# Shaping a minibinder for a bacterial glutathione peroxidase

This site on a bacterial glutathione peroxidase poses a mixed chemical problem. Its loops expose greasy side chains among charges and backbone groups that would otherwise bond to water. A binder has to cover the former without stranding the latter.

Target sequence: MKYFGTAVFFVLFATAGLAAQGRESSRGFYDYSVESIDGKSIELKQYKDKVALVVNTASRCGFTDQYKELQSLYDKYKTKGFVVLGFPSNDFAMQEPGSNAEIKKFCALNYKVKFPMFAKGKVLGPAKQPVYQFLTGGKNFGGEISWNFEKFLVNRNGQVVARFEPAVSPLDPKVTASIEGWTAASK

The starting binder has 65 residues, forming two helices after an N-terminal loop: NKAVSNLTPEDQKKWKAGKKEIAKMMEKYEALKEKSGGKDTPESDKALEDMHDYENDWVKQFKKQ

Structure prediction before any mutation:
Amino acid sequence: MKYFGTAVFFVLFATAGLAAQGRESSRGFYDYSVESIDGKSIELKQYKDKVALVVNTASRCGFTDQYKELQSLYDKYKTKGFVVLGFPSNDFAMQEPGSNAEIKKFCALNYKVKFPMFAKGKVLGPAKQPVYQFLTGGKNFGGEISWNFEKFLVNRNGQVVARFEPAVSPLDPKVTASIEGWTAASK
Amino acid sequence: NKAVSNLTPEDQKKWKAGKKEIAKMMEKYEALKEKSGGKDTPESDKALEDMHDYENDWVKQFKKQ
């Protein structure tokens, strides 16, 4: 005669899994505050429940025409809970020398950018702004920014779920497939 | 997992080489700015312009086909 208390082990595994999952979601991208390109303090929590493509930018880079593609991407997916967030930086080859006002004007006049832009700041090295410490410090998609127009995809819970190198077009199928997958999964 | 590179090994080498060249051009620009006491001069303006022109040509190699 053999009997086993298998039901007891089943309950223990369920509780451990829930605790671990809850802890990982408590700190994320949307827990940071940043300065807008207009000088206002912005809590990124206002973008919670959106999928965000976070991009460090410059006005004088050979990739600067990617602003056009970023705007197209934003137009295509914004009604599905998607946003592009632009973070200007002068860290690469001094290709963003202008003031925040000059950057804003450049983006509006040359690329008709309508997605949110933030204040020029550091994205490289130990003095990089806190949100970029978060983006570059993770286990799966971490590491220093390699050039202008590097891209992080952030899910609705503020977790980094993809990273795309500078040369990858915002309209590349790998990028659009990731956006489609994460915007659909969050329902 | 780390971010996956979309560059071939050959393109990774070209990427690193271009970054090295830009670092040299930045050093030249910074030396000219130090010589002028931080002021813009025709020489430092040209060094900056040359660096931006080099960068623009360099990254063309990596745009998708």
């Amino acid at each position: 005669m053999k009997y086993f208390g298998t039901a007891v082990f089943f309950v223990l595994f369920a509780t451990a899994g829930l605790a671990a999952q809850g802890r990982e979601s408590s700190r994320g991208f949307y827990d940071y505050s940043v300065e807008s390109i207009d000088g206002k303090s912005i809590e990124l929590k206002q973008y919670k429940d959106k999928v965000a493509l976070v991009v460090n930018t410059a006005s004088r880079c050979g990739f600067t025409d990617q602003y056009k593609e970023l705007q197209s991407l934003y137009d295509k997916y914004k009604t599905k809970g998607f946003v592009v967030l632009g973070f200007p930086s002068n860290d690469f080859a001094m290709q963003e020398p202008g003031s925040n006002a000059e950057i804003k004007k450049f983006c509006a006049l040359n690329y008709k950018v309508k997605f949110p832009m933030f204040a020029k700041g550091k994205v490289l090295g130990p003095a990089k702004q806190p949100v970029y410490q978060f983006l570059t410090g993770g286990k799966n998609f971490g590491g220093e920014i390699s050039w202008n127009f590097e891209k992080f995809l952030v899910n609705r819970n503020g977790q980094v779920v993809a990273r795309f190198e500078p040369a990858v077009s915002p309209l590349d199928p790998k990028v659009t497939a990731s956006i489609e997958g994460w915007t659909a999964a969050s329902k | 997992n780390k971010a996956v590179s979309n560059l071939t090994p050959e393109d990774q080498k070209k990427w690193k080489a271009g970054k090295k060249e830009i670092a040299k051009m930045m050093e030249k620009y910074e030396a000219l700015k130090e010589k002028s006491g931080g002021k813009d001069t025709p020489e430092s303006d040209k060094a900056l312009e040359d660096m931006h022109d080099y960068e623009n040509d360099w990254v063309k190699q990596f745009k998708k086909q």

All structures and binding effects here are computed, not measured. Each design changes the parent, meaning the best binder so far. Target residues are identified as such, and all others are the binder's.

## K2W/F62L

Problem: Loop residue K2 makes a backbone hydrogen bond with target N140, while F62 in helix 2 grazes target A167. Does K2W/F62L improve on the parent?

Solution: No, it is a predicted step backward. W2 lies against target F141, R163 and E165, and L62 against target A167. The added packing may not repay the lost N140 bond.

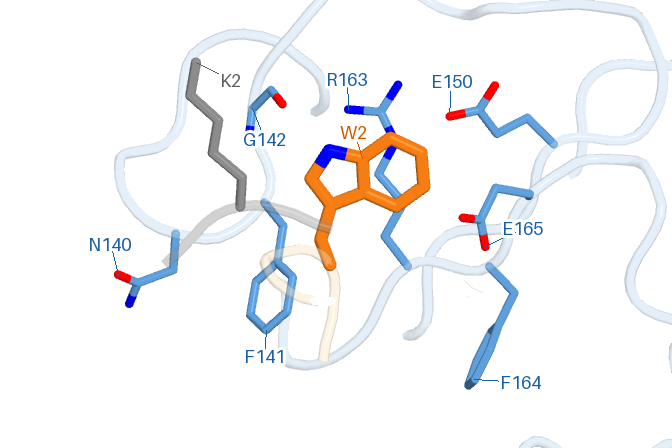
K2W near target N140, F141 and R163, with the old binder overlaid on the new pose (old side chain gray, new orange, target blue). The close-ups each come from a single predicted structure, whose polar contacts are dashed; the text goes by what most predictions agree on, which may be fewer bonds.

## N1H/E55L

Problem: N1 brushes target N140. E55 in helix 2 hydrogen-bonds to target G62, Q95 and W147. With only N1H/E55L changed, would binding stay the same?

Solution: No, predicted binding falls sharply, and no reliable pose emerges. Leucine may fit poorly among these polar groups, though N1H could contribute.

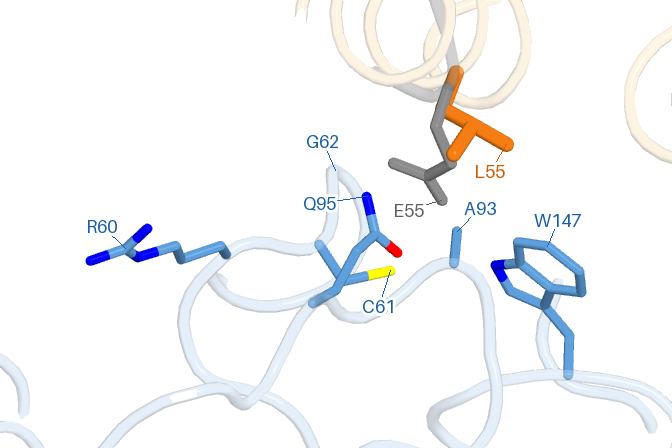
E55L with target G62, Q95 and W147.

## I22F/N56L

Problem: I22 in helix 1 rests on target A93 and W147, and N56 bonds to the backbone of target R60. Does I22F/N56L destabilize the association?

Solution: Yes, the modelled association is less stable. F22 keeps the same partners, but L56 loses its bond and neighboring contacts slip, perhaps because the ring crowds the interface.

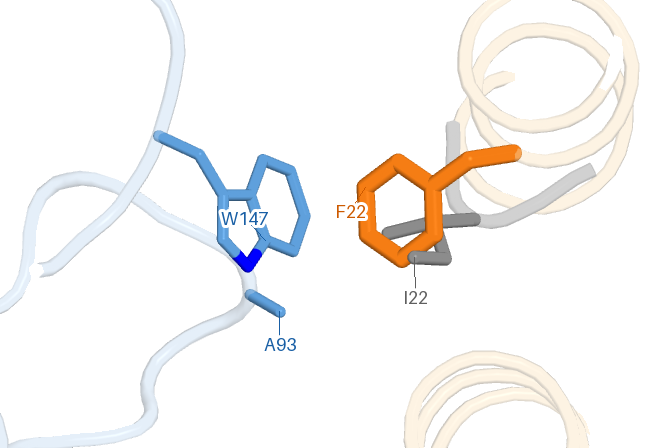
I22F with target A93 and W147.

## M26I/E55N

Problem: M26 in helix 1 covers target A93 and M94, while E55 bonds to target G62, Q95 and W147. Does M26I/E55N help or harm?

Solution: Neither, really, in the prediction. I26 only skims target M94, and N55 keeps the Q95 and W147 bonds. The charge at 55 looks dispensable.

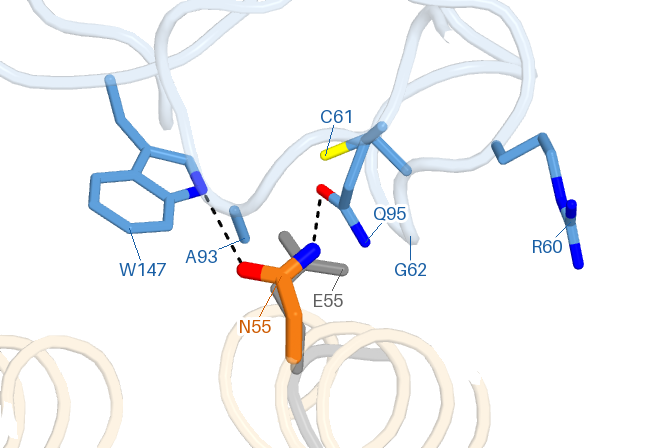
E55N with target G62, Q95 and W147.

## E55A/V59S

Problem: E55 has its hydrogen-bond network, and V59, a helical turn along, sits on target G62 and F63. How does E55A/V59S change binding?

Solution: It boosts predicted binding and becomes the parent. A55 makes only light contact, S59 bonds to the backbone of target G62, and L48 now meets target M94. Smaller side chains may let helix 2 settle, with serine replacing a lost bond, but the credit is shared.

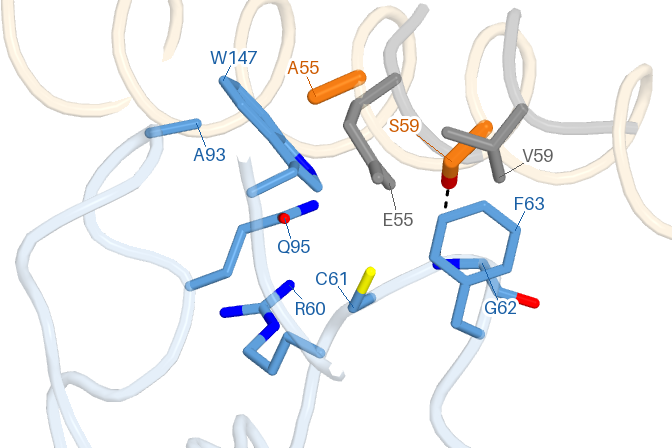
E55A/V59S with target G62, F63, Q95 and W147.

## K2R/L7F

Problem: K2 bonds to target N140 and leans on target F141. Loop residue L7 skims target E165 and A167. Is K2R/L7F an improvement?

Solution: No, it is predicted to bind worse. F7 reaches target A167, but R2 gives up the N140 bond and approaches the like-charged target R163. The loop's backbone bonds rearrange, possibly at a cost.

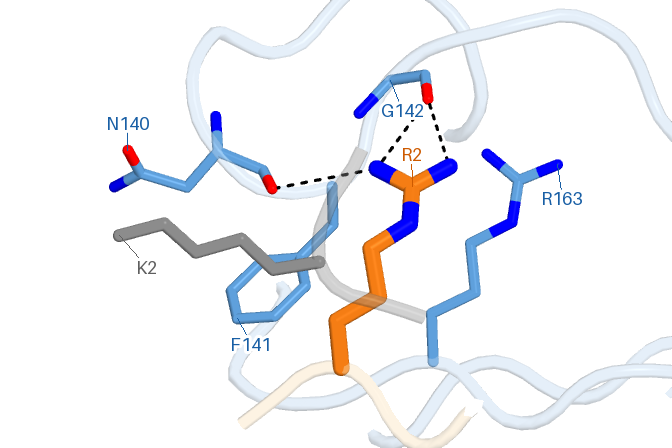
K2R with target N140, F141 and R163.

## I22Y/L48W

Problem: I22 touches target A93 and W147, and L48 in helix 2 touches target M94. Would I22Y/L48W alone leave binding unchanged?

Solution: No, computed binding drops steeply. Both rings keep those partners, yet the N-terminal loop loses backbone bonds. Their bulk may displace the binder.

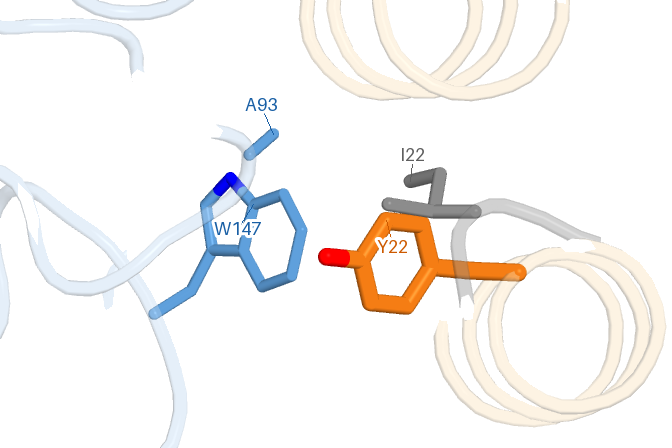
I22Y with target A93 and W147.

## K2R/L48A

Problem: K2 holds target N140 and F141, while L48 covers target M94. Does K2R/L48A make the complex less stable?

Solution: Yes, predicted stability falls. R2 loses both contacts and again nears target R163, and A48 hardly reaches target M94. Repulsion and lost packing are both plausible causes.

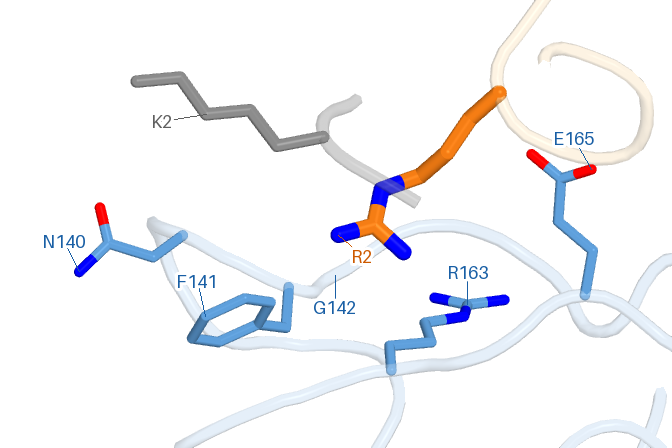
K2R near target N140, F141 and R163, with the old binder overlaid on the new pose.

## A3Y/H52Q

Problem: Loop residue A3 rests on target R163, and H52 in helix 2 bonds to the backbone of target A93 and M94. Plainly, does A3Y/H52Q help or harm?

Solution: Neither, by prediction. Y3 adds bonds to target G142 and R163, while Q52 bonds to target M94 and Q95. Exposed bonds may gain little over those water already offers.

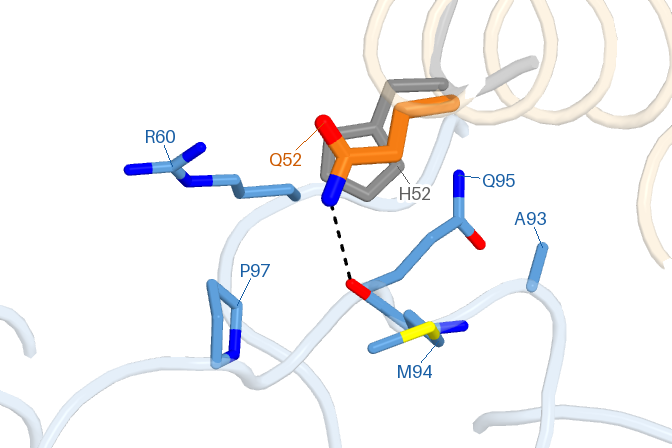
H52Q with target A93, M94 and Q95.

## I22V/Y29F

Problem: In helix 1, I22 contacts target A93 and W147, and Y29 contacts target M94. What does I22V/Y29F do to binding?

Solution: It leaves expected binding about as is. Both replacements keep their partners, suggesting that the removed methyl and hydroxyl groups contribute little.

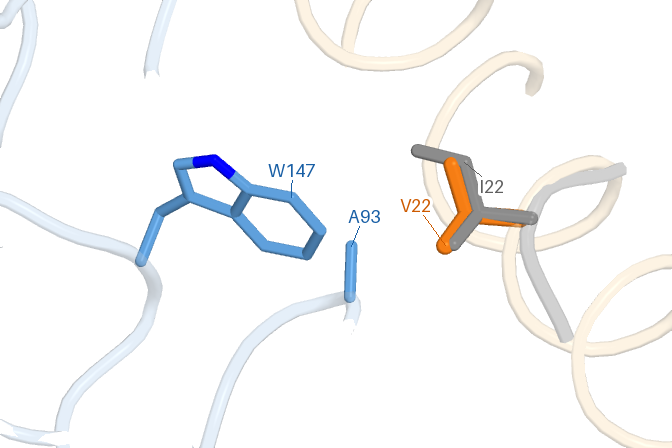
I22V with target A93 and W147.

## S5R/K63H

Problem: S5 hydrogen-bonds to target E165. Near the C-terminus, K63 touches target F63 and pairs with target D65. Does S5R/K63H beat the parent?

Solution: No, it is predicted to be on par. R5 forms a salt bridge with target E165, while H63 trades its own for a hydrogen bond to target E69. The effects may cancel.

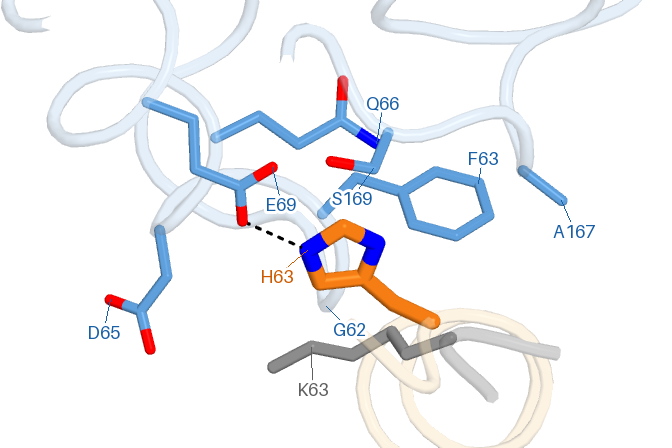
K63H with target F63, D65 and E69.

## Y29L/H52L

Problem: Y29 and H52 both lie against target M94, and H52 bonds to the target backbone there. If Y29L/H52L were the only difference, would binding hold?

Solution: Yes, modelled binding stays about the same. L29 merely grazes target M94, and L52 rests on target Q95. Neither the ring nor those bonds seem essential.

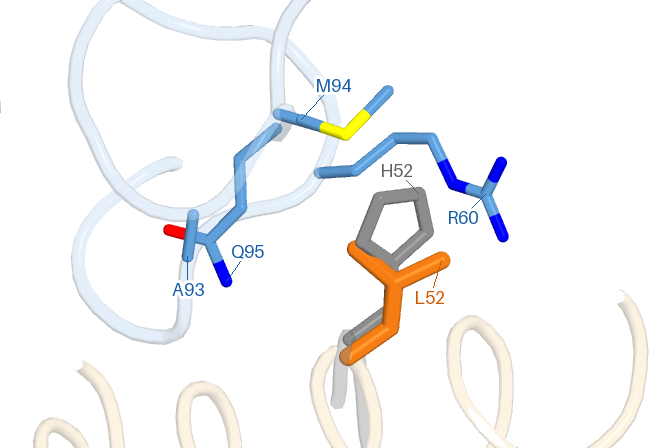
H52L with target A93, M94 and Q95.

## E49A/F62D

Problem: E49 in helix 2 forms a salt bridge with target R60, and F62 brushes target F63 and A167. Does E49A/F62D weaken the association?

Solution: Yes, greatly, by prediction, and the pose becomes uncertain. Removing a salt bridge and placing a charge beside nonpolar surface could each be costly.

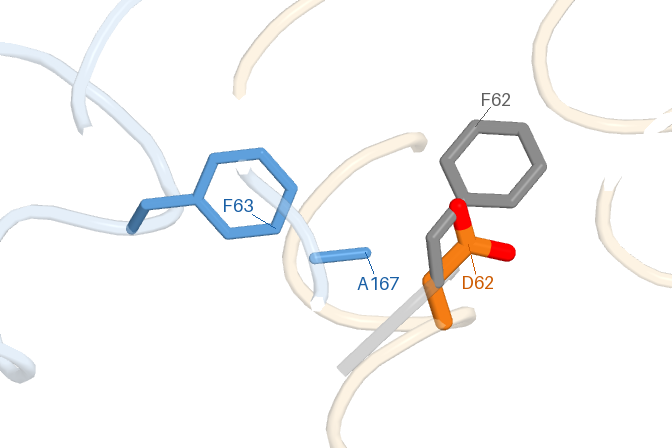
F62D with target F63 and A167.

## M26L/M51S

Problem: M26 and M51, one from each helix, cover target A93 and M94. Is M26L/M51S helpful or harmful?

Solution: It does major harm to predicted binding. L26 keeps only target A93, and S51 makes no lasting contact. The likely cost is uncovering the greasy target M94.

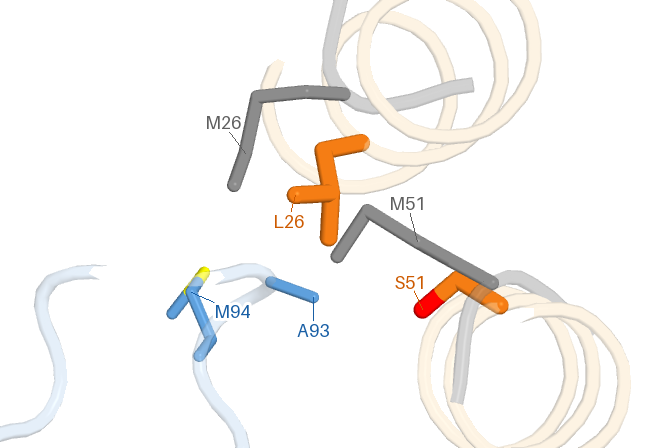
M26L/M51S with target A93 and M94.

## N1Q/V4Y

Problem: N1 makes a backbone bond with target G142. V4 pairs with the backbone of target R163 and E165 and touches target F164. How does N1Q/V4Y affect binding?

Solution: Computed binding is about unchanged. Q1 exchanges its bond for contact with target F141. Y4 reaches target V168 and keeps the backbone pairing, which probably matters more than the side chain.

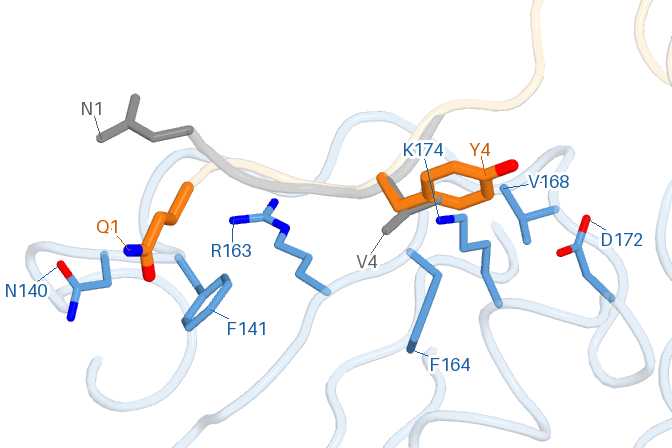
V4Y/N1Q with target F141, R163, F164 and V168.

## M51H/Q65A

Problem: M51 lies on target A93 and M94, while terminal Q65 has no stable contact. Is M51H/Q65A an improvement?

Solution: No, it is a large predicted setback. H51 keeps target A93, but both it and L48 lose target M94. Like serine, polar histidine seems a poor substitute for flexible, nonpolar methionine.

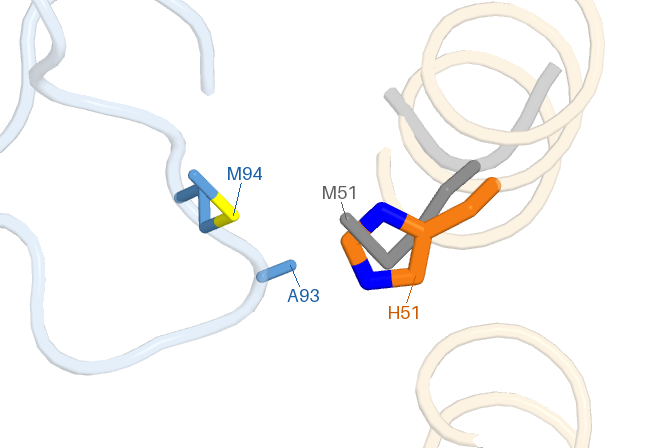
M51H with target A93 and M94.

## N6V/H52R

Problem: Loop residue N6 touches target V168, and H52 bonds to the backbone of target A93 and M94. Would binding stay the same with N6V/H52R?

Solution: No, predicted binding increases, making this the parent. V6 covers target A167 and V168. R52 bonds to target M94 and Q95 and stretches across target P97 and R60. The extra packing from either change may outweigh the like charge of R60.

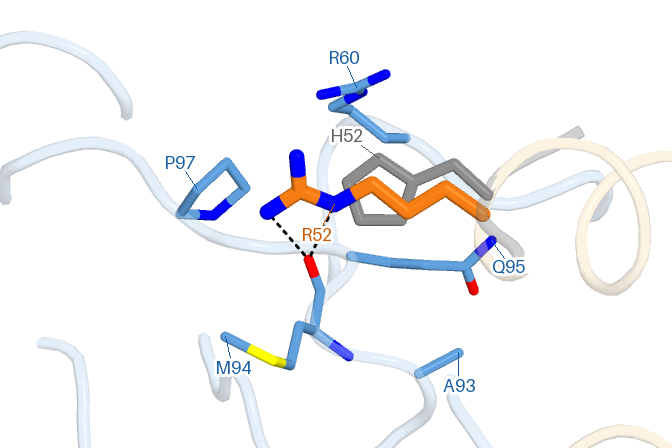
H52R with target R60, M94, Q95 and P97.

## S5L/F62M

Problem: S5 hydrogen-bonds to target E165, and F62 now rests against target F63. Does S5L/F62M make the association less stable?

Solution: Yes, much less stable in the model. L5 sits on target E165 without bonding, and M62 only skims target F63. A stranded charge, the missing ring or both may be responsible.

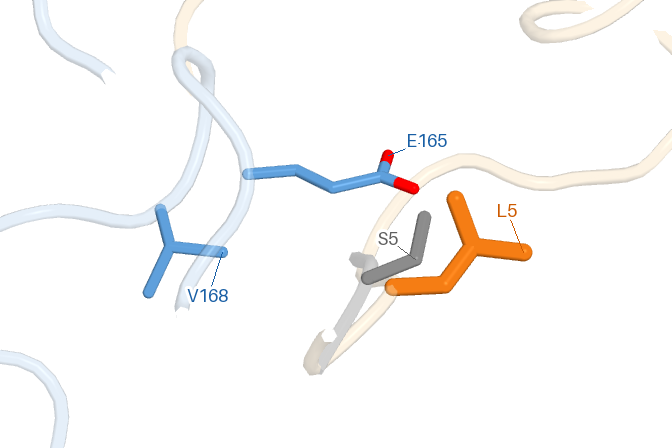
S5L with target E165 and V168.

## What this target wants

The best design carries N6V/H52R/E55A/V59S and is predicted to bind better than the start, with a confidently modelled interface.

Final sequence: NKAVSVLTPEDQKKWKAGKKEIAKMMEKYEALKEKSGGKDTPESDKALEDMRDYANDWSKQFKKQ

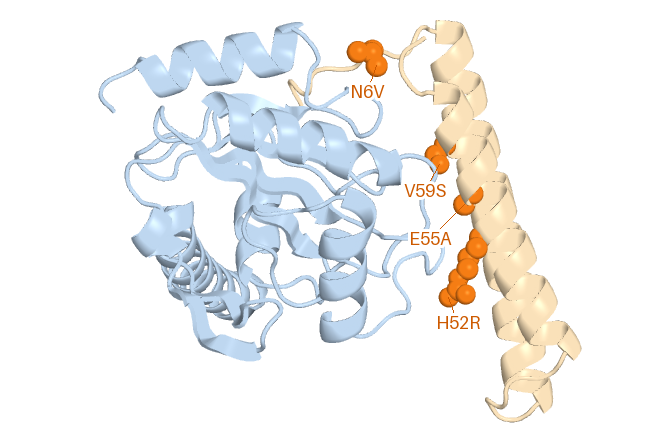
The final complex, with the target pale blue, the binder pale orange and changed side chains as orange spheres.

Because changes come in pairs, preferences at single positions are inferences. The predictions favor nonpolar cover for target A93 and M94, especially from M51, supported by M26 and L48. Target W147 is covered by W15 and W58, both untested, and by a compact branched residue at 22. Helix 2 does best with small residues at 55 and 59, arginine at 52, and E49 and F62 retained.

In the N-terminal loop, the predictions favor K2, backbone pairing with target R163 and E165 through position 4, a hydrogen-bond donor at 5 and valine at 6. They argue against aromatic bulk at 22, arginine at 2, polar residues at 51, leucine at 55 and replacing F62.